Fitting an antibody Fv to a bacterial cupin

A glutamate jutted from a strand of the target, a quercetin dioxygenase-like cupin family protein from Paracandidimonas soli, and the light-chain loops of a designed antibody Fv gathered around it. A script made substitutions in this Fv, and each candidate was compared with the parent sequence, meaning the best design up to that point. All structures and binding outcomes here came from a model, and none was measured.

The target sequence: MKSISKLLGILGLAALVPLAQAYDSSKGDFLLQADQLQWEASAKTQRQLVHEDSAYRVKTVRLRIPPNTDLPPHGVKNGYFIATVISGTLQVGFGKTFEDGGLKTLPPGGVFSHPDSQEHYARTGAEPVVLQVTIIEGEKPEQRHAH

The starting Fv: VH: DVQLQESGPSLVKPSQTLSLTCSVTGDSITSGMWSWIRKFPGNRLEYMGYVDYSGDSDYNPSLKSRISITRDTSKNQYYLDLNSVTTEDTATYYCANLLNHYWGQGTLVTVSA VL: DIVLTQSPATLSVTPGNSVSLSCRASQSVGKTLHWYQQKSHESPRLLIKYASQRHSGIPSRFSGSGSGTDFTLSINSVETEDFGMYFCQQALQLPYTFGGGTKLEIK

The two are predicted to dock like this:
Amino acid sequence: MKSISKLLGILGLAALVPLAQAYDSSKGDFLLQADQLQWEASAKTQRQLVHEDSAYRVKTVRLRIPPNTDLPPHGVKNGYFIATVISGTLQVGFGKTFEDGGLKTLPPGGVFSHPDSQEHYARTGAEPVVLQVTIIEGEKPEQRHAH
Amino acid sequence: DVQLQESGPSLVKPSQTLSLTCSVTGDSITSGMWSWIRKFPGNRLEYMGYVDYSGDSDYNPSLKSRISITRDTSKNQYYLDLNSVTTEDTATYYCANLLNHYWGQGTLVTVSA
Amino acid sequence: DIVLTQSPATLSVTPGNSVSLSCRASQSVGKTLHWYQQKSHESPRLLIKYASQRHSGIPSRFSGSGSGTDFTLSINSVETEDFGMYFCQQALQLPYTFGGGTKLEIK
Repeated sequence: MKSISKLLGILGLAALVPLAQAYDSSKGDFLLQADQLQWEASAKTQRQLVHEDSAYRVKTVRLRIPPNTDLPPHGVKNGYFIATVISGTLQVGFGKTFEDGGLKTLPPGGVFSHPDSQEHYARTGAEPVVLQVTIIEGEKPEQRHAH
Repeated sequence: DVQLQESGPSLVKPSQTLSLTCSVTGDSITSGMWSWIRKFPGNRLEYMGYVDYSGDSDYNPSLKSRISITRDTSKNQYYLDLNSVTTEDTATYYCANLLNHYWGQGTLVTVSA
Repeated sequence: DIVLTQSPATLSVTPGNSVSLSCRASQSVGKTLHWYQQKSHESPRLLIKYASQRHSGIPSRFSGSGSGTDFTLSINSVETEDFGMYFCQQALQLPYTFGGGTKLEIK
């Protein structure tokens, strides 16, 4: 049937567009399944690059923190972040000195952030913790100084 | 823009310690993972190790007995010390932040009597 | 350590022709394999990350494919500035490891 063949041909052409083709950033759309994300070694943790866009100065990663791990105070420089617990239970505290008494328990779905003048520290228990972190970078120094 | 620059001697005698400095501008070494990589004559690349945002270091097992990577956050610099060098340590040494895709220009170090 | 084996060691090509470079891993690295170019007297330049994602600013004549243990870098219509060394690197586990390189030279 001509109309069915046309529809199948159009879908067939769209389906034949290489799956290896990068997402079309001109549209701004993306969709990723969890098993499409790639783990990469990163010092004490593993990370997955989820999304990054230099025009919006945004990056989203997932971090897997091994069990029984302390992460010393740290934060973003000249920027902002939001972290969400995807799996496991994180202990998180705020400040530039790791203090056991400052740790708060943050189960899955929990969210934390702080300004770039502040730092946070963290601890995992018997289970690994996966966080999703979105980082927004501040304006580049040369652009600000060019005024 | 982030820049990494290696500095140190270009000639070291066998059995001495090779010491190099990486100076970082445009980013803080208190975040991320900061590495040393070397390229031997014949173009073989070897990952040597890192110092991380917490000041902890870890090394390629092949070098573990001879290597130290440290940092000075007040100078925004990190360092390579490789002890007991031989002529087989002759290489171009790079500092790098591979997660953010930054490389220094490299410095050739020749180990010879 | 994960051993990466690149072939061929040297590839002679006339500008305008297309080439493919191979990298094989001793165990699966999924897609966590990166490709670098290094010209004489320069530092390595990232071309392709995660097997197939072109890094920002890299010309579209460079492309990557593969997963697991077998990976390919393709250069469509080689230009004179493309001659130099090409390395693959796995980033799945530490220590990171690099392939032995492929030298791309003018025929």

Numbering is sequential along each chain and follows no antibody scheme. Antibody residues are marked VH or VL, and unmarked residues belong to the target.

The glutamate was E40. In the starting model, VL Y50 hydrogen-bonded to it while VL T32 and VL A91 rested against it. VH covered the neighbouring stretch from S42 to K44 and reached R47 and the loop from P72 to K77.

The first candidate combined VH L99N, VL G30N and VL A91G. VH L99, in CDR-H3, had lain against E40, S42 and R47, VL G30 had grazed Q38, and VL A91 had touched E40 and shared a backbone hydrogen bond with A41. Predicted affinity was about the same, so the parent sequence stayed. In a shifted pose, VH N99 hydrogen-bonded to E40, S42 and the A41 backbone, while VL N30 still only grazed Q38. VL G91 kept the backbone bond but lost contact with E40. Gains and losses may have cancelled.

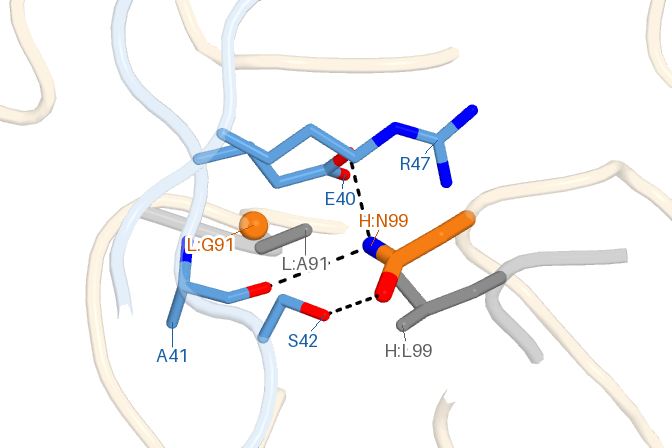
VH L99N and VL A91G beside E40, A41, S42 and R47, with old side chains gray, new ones orange and target residues blue. Here and below, any dashes link polar atoms that lie close in one sampled model; the text goes by what most predictions agree on, which may be fewer bonds.

Next, VH L99N came with VH S31T and VH D56S. VH S31 had brushed G75, and VH D56 in CDR-H2 had formed a salt bridge with K44. Predicted binding was again essentially unchanged, and nothing was kept. VH N99 made its new hydrogen bonds, VH T31 remained marginal, and VH S56 scarcely reached K44. Losing the salt bridge possibly offset a benefit elsewhere.

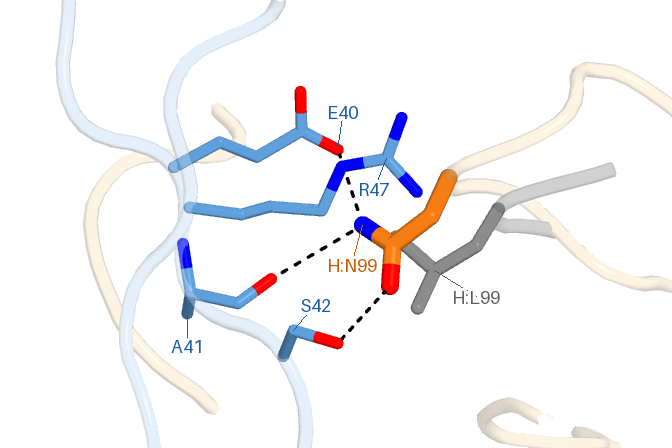
VH L99N with E40, A41, S42 and R47.

VH S28P and VH S54G replaced a CDR-H1 serine that touched K77 and a CDR-H2 serine that hydrogen-bonded to K44 and met P72. The pair was predicted to impair binding severely and was dropped. No reliable pose emerged. Proline restricts a backbone and glycine loosens it, so either might have disturbed its loop.

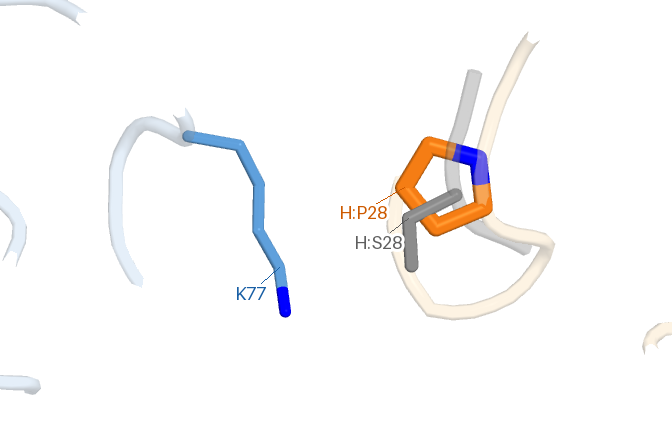
VH S28P next to K77.

The fourth candidate paired VH L99N with VL T32V in CDR-L1, where the threonine had touched E40 and hydrogen-bonded to the W39 backbone. Predicted affinity was higher, and this became the parent sequence. VL V32 gave up the hydrogen bond but stayed against E40. VH N99 again bonded to E40, S42 and the A41 backbone, VH N100 gained a hydrogen bond to R47, and VH Y53 traded H74 for L71. An amide plausibly suited this polar strand, but VH L99N had brought no net gain in earlier combinations, so the credit belonged to the pair.

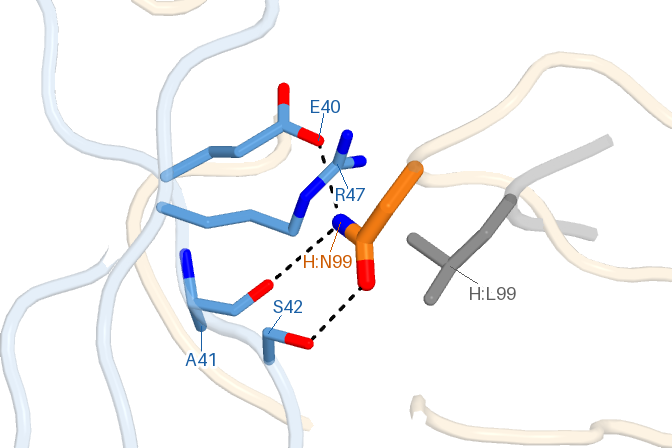
VH L99N among E40, A41, S42 and R47.

VH D56W and VL H55E changed the aspartate paired with K44 and a CDR-L2 histidine lying just within reach of E52. Predicted affinity was far lower, and both were discarded. The model could not place this Fv with confidence. Serine had been tolerated at VH 56, so the lost charge alone seemed an insufficient explanation. Tryptophan's bulk, or repulsion between VL E55 and E52, may have contributed.

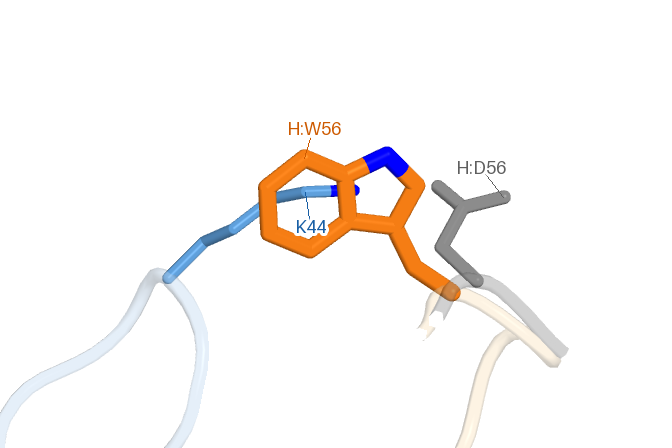
VH D56W near K44, with the candidate laid onto the parent sequence's pose.

Then came VH S28L, at the serine touching K77, and VH N100F, at the CDR-H3 asparagine that hydrogen-bonded to R47 and K59. Together they were predicted to impair binding greatly, leaving the parent sequence in place. There was no trustworthy pose to inspect, though a phenyl ring could not have replaced the amide's hydrogen bonds to those basic residues.

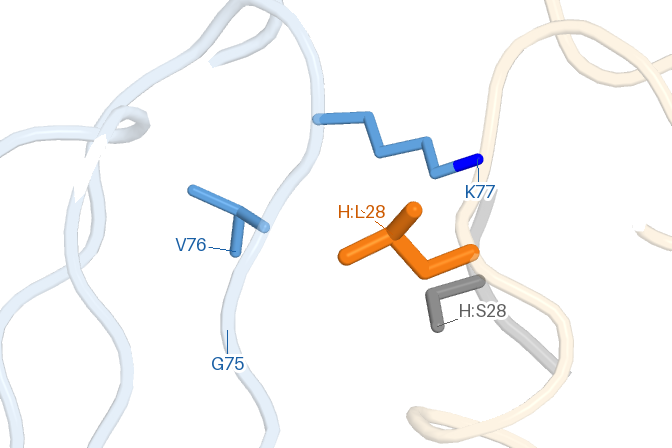
VH S28L near G75, V76 and K77, with the candidate laid onto the parent sequence's pose.

The seventh candidate changed the same asparagine through VH N100D and added VL Q93E and VL Y96K in CDR-L3. VL Q93 had skimmed A41, and VL Y96 had hydrogen-bonded to its backbone. The set was predicted to improve binding, and all three were carried forward. VH D100 formed salt bridges with R47 and K59. VL K96 preserved the bond to A41 and added a salt bridge with E40, while VL E93 stayed peripheral. Matching the target's charges was the likely reason, although no single substitution was isolated.

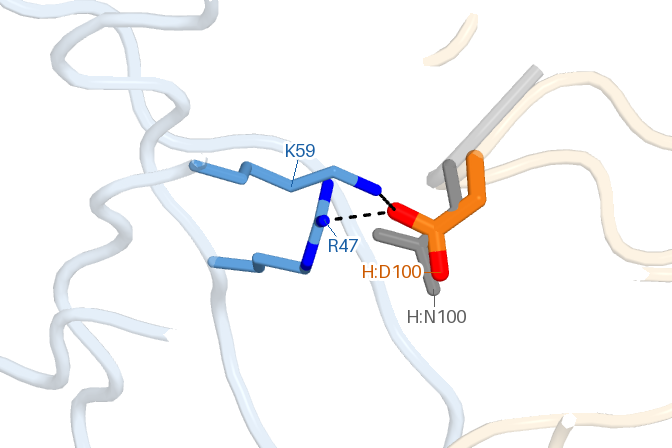
VH N100D facing R47 and K59.

In CDR-H2, VH Y50M and VH S54T altered residues that rested on A43 and P72, respectively. Predicted affinity held roughly level, and neither was adopted. The pose moved, bringing VH M50 to S42 and VH T54 to L71. VH D52 gained hydrogen bonds to the backbone of K44 and T45, while VH N99 lost its bond to A41, apparently an even exchange.

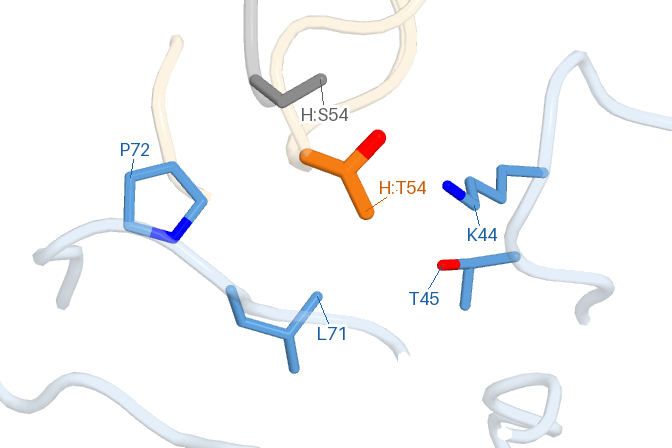
VH S54T with K44, T45, L71 and P72.

VH Y53F and VH S54Y fell in the same loop, where the tyrosine had lain across T45, L71 and P72 and the serine had touched P72. This candidate had lower predicted affinity and was set aside. VH Y54 reached L71 and P72 and hydrogen-bonded to the D70 backbone, but VH F53 retained only L71. The new ring may not have made up for its neighbour's reduced contact.

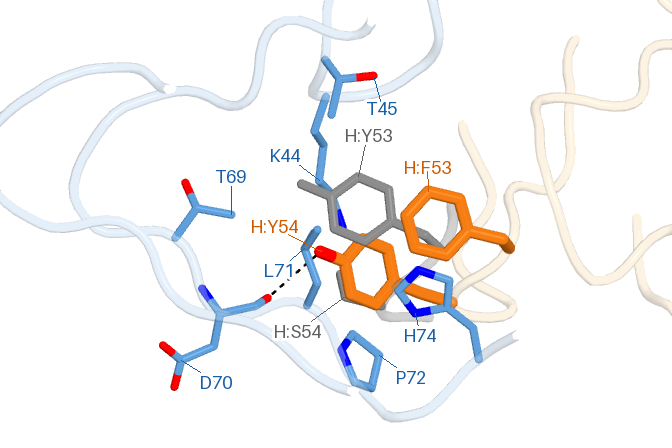
VH Y53F and VH S54Y with K44, T45, T69, D70, L71, P72 and H74.

The tenth candidate carried VH D52E, at an aspartate touching A43, and VH D100T, at the partner of R47 and K59. Predicted affinity fell steeply, so the parent sequence stood. VH E52 still met A43, but VH T100 hardly reached the basic pair, and VH Y53 slipped off T45 and L71. Loss of the salt bridges was the most plausible cause.

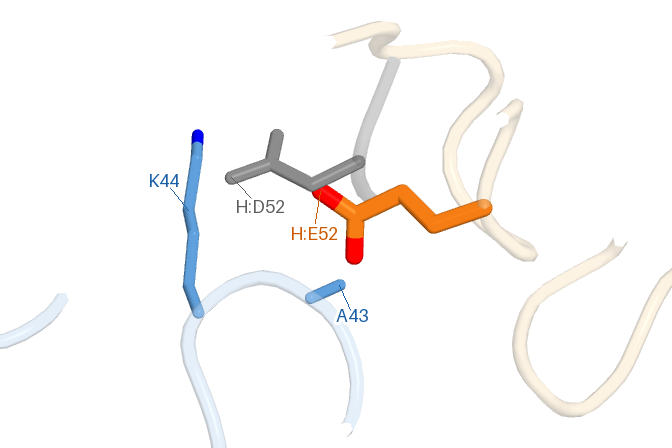
VH D52E beside A43 and K44.

VH D100K reversed the charge facing R47 and K59, and the accompanying VL A91G removed the methyl group against E40. They were predicted to impair binding and were not kept. VH K100 found no stable partner, VH N99 lost its hydrogen bond to E40, and VL G91 held only its backbone bond to A41. The basic patch probably repelled the lysine.

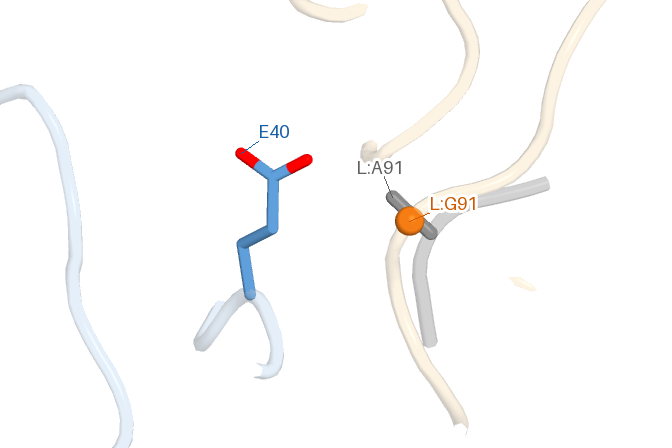
VL A91G next to E40.

VL A91G then returned with VL G30N, at a CDR-L1 glycine that by now had no lasting target contact. Predicted affinity was higher, making this the new parent sequence. VL N30 brushed Q38, and the backbone of VL K31 regained a hydrogen bond to that residue. VL G91 still bonded to A41, while VH N99 lost its bond to E40. These contacts did not clearly explain the gain. Both substitutions had appeared in the first candidate without net benefit, which suggested that their value depended on the surrounding sequence.

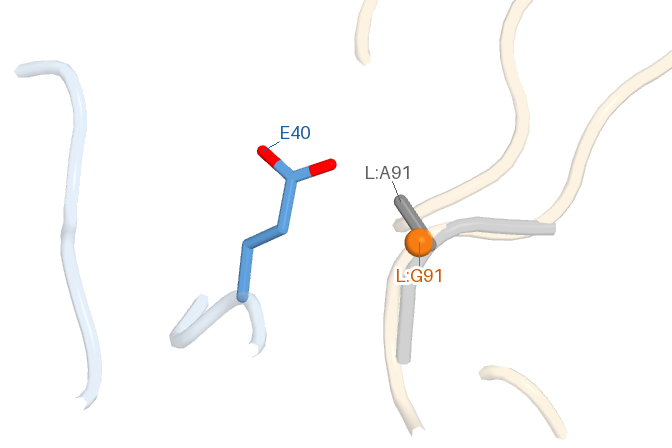
VL A91G and E40, with the previous Fv laid onto the candidate's pose.

VH G26L and VH D100V replaced a CDR-H1 glycine with no regular partner and the aspartate bridging R47 and K59. The result was lower predicted affinity, and the candidate was dropped. In an altered pose, VH L26 touched N78 and E137 and made a backbone hydrogen bond with K77. VH V100 merely leaned on K59, and VL K49 lost its salt bridge with E52. The added contacts at the rim seemingly could not repay the lost charge pairs.

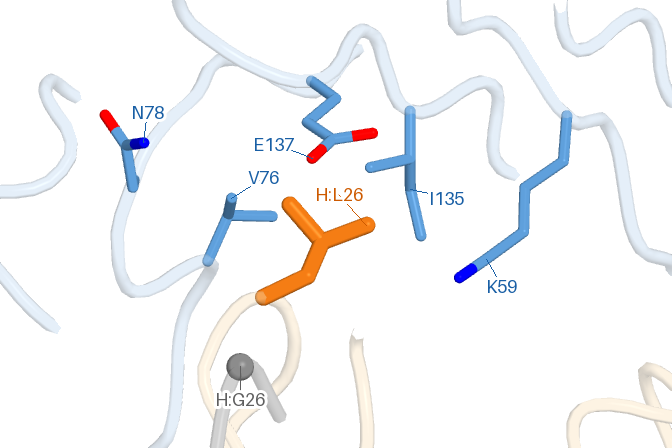
VH G26L with K59, V76, N78, I135 and E137.

Another candidate combined VL K31Y, VL K49H and VL Y50K. VL K31 had held Q38, the framework residue VL K49 had touched L49 and paired with E52, and VL Y50 had spanned Q38, E40 and L49. A large drop in affinity was predicted, and none was retained. The Fv shifted, with VL Y31 against L19 and Q38 and VL H49 out of steady contact. VL K50 touched Q38 and E40 but formed neither a salt bridge nor the tyrosine's hydrogen bond to E40. Losing that bond, along with the contacts to L49 and E52, probably mattered.

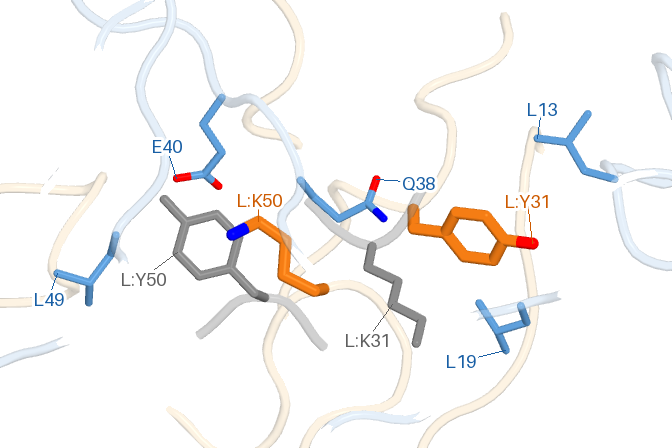
VL Y50K and VL K31Y with L13, L19, Q38, E40 and L49.

VH D100G and VL Y50H revisited the aspartate at R47 and K59 and the tyrosine over Q38, E40 and L49. They were predicted to impair binding sharply, and the parent sequence remained. VH G100 only skimmed R47. VL H50 kept the hydrogen bond to E40 and the contact with L49 but no longer lay against Q38 or E40. The missing salt bridges and the smaller ring could both have contributed.

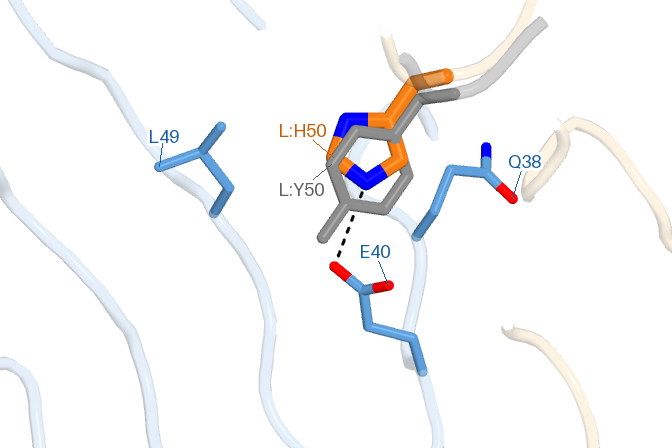
VL Y50H with Q38, E40 and L49.

VH G26I and VL S52G, in CDR-H1 and CDR-L2, changed residues that had no persistent contact with the target. Predicted affinity was much as before, so neither was taken up. VH I26 grazed K77, VL G52 stayed clear, and a shift in pose removed the backbone bond from VL K31 to Q38. Both positions were probably too peripheral to matter much.

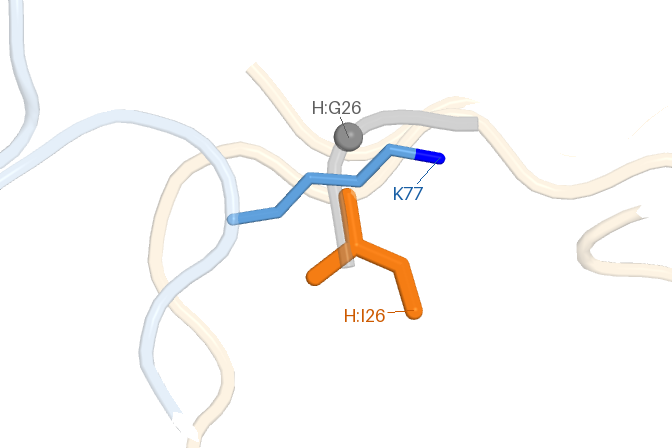
VH G26I near K77.

The best design overall was the twelfth candidate, carrying VH L99N and VH N100D together with VL G30N, VL T32V, VL A91G, VL Q93E and VL Y96K. Its predicted affinity was far higher than that of the starting Fv, and its interface was modelled with confidence.

The final Fv: VH: DVQLQESGPSLVKPSQTLSLTCSVTGDSITSGMWSWIRKFPGNRLEYMGYVDYSGDSDYNPSLKSRISITRDTSKNQYYLDLNSVTTEDTATYYCANLNDHYWGQGTLVTVSA VL: DIVLTQSPATLSVTPGNSVSLSCRASQSVNKVLHWYQQKSHESPRLLIKYASQRHSGIPSRFSGSGSGTDFTLSINSVETEDFGMYFCQQGLELPKTFGGGTKLEIK

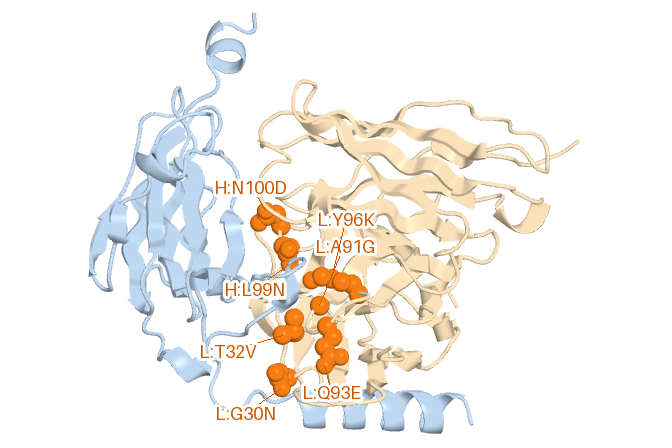
The whole final complex, with the target pale blue, the Fv pale orange and side chains that differ from the start as orange spheres.

The predictions favored a binder that answered this target's charges and hydrogen-bonded to its exposed strand. Around E40, that meant a lysine at VL 96, a tyrosine at VL 50 and a hydrogen-bonding histidine at VL 34, with valine at VL 32 alongside. Asparagine at VH 99 and the backbone of a small residue at VL 91 secured the stretch at A41 and S42. Aspartate at VH 100 faced R47 and K59, aspartates at VH 52 and VH 56 faced K44, and lysine at VL 49 faced E52, while tyrosine at VH 53 covered T45 and L71.

The clearest thing to avoid was giving up the aspartate at VH 100, since every candidate that did so had lower predicted affinity, although each carried another substitution too. With the same caveat, the predictions disfavored replacing VL Y50, putting proline or leucine at VH 28, and adding large rings at VH 54 or VH 56. They favored keeping the central charge pairs over adding contacts at the rim.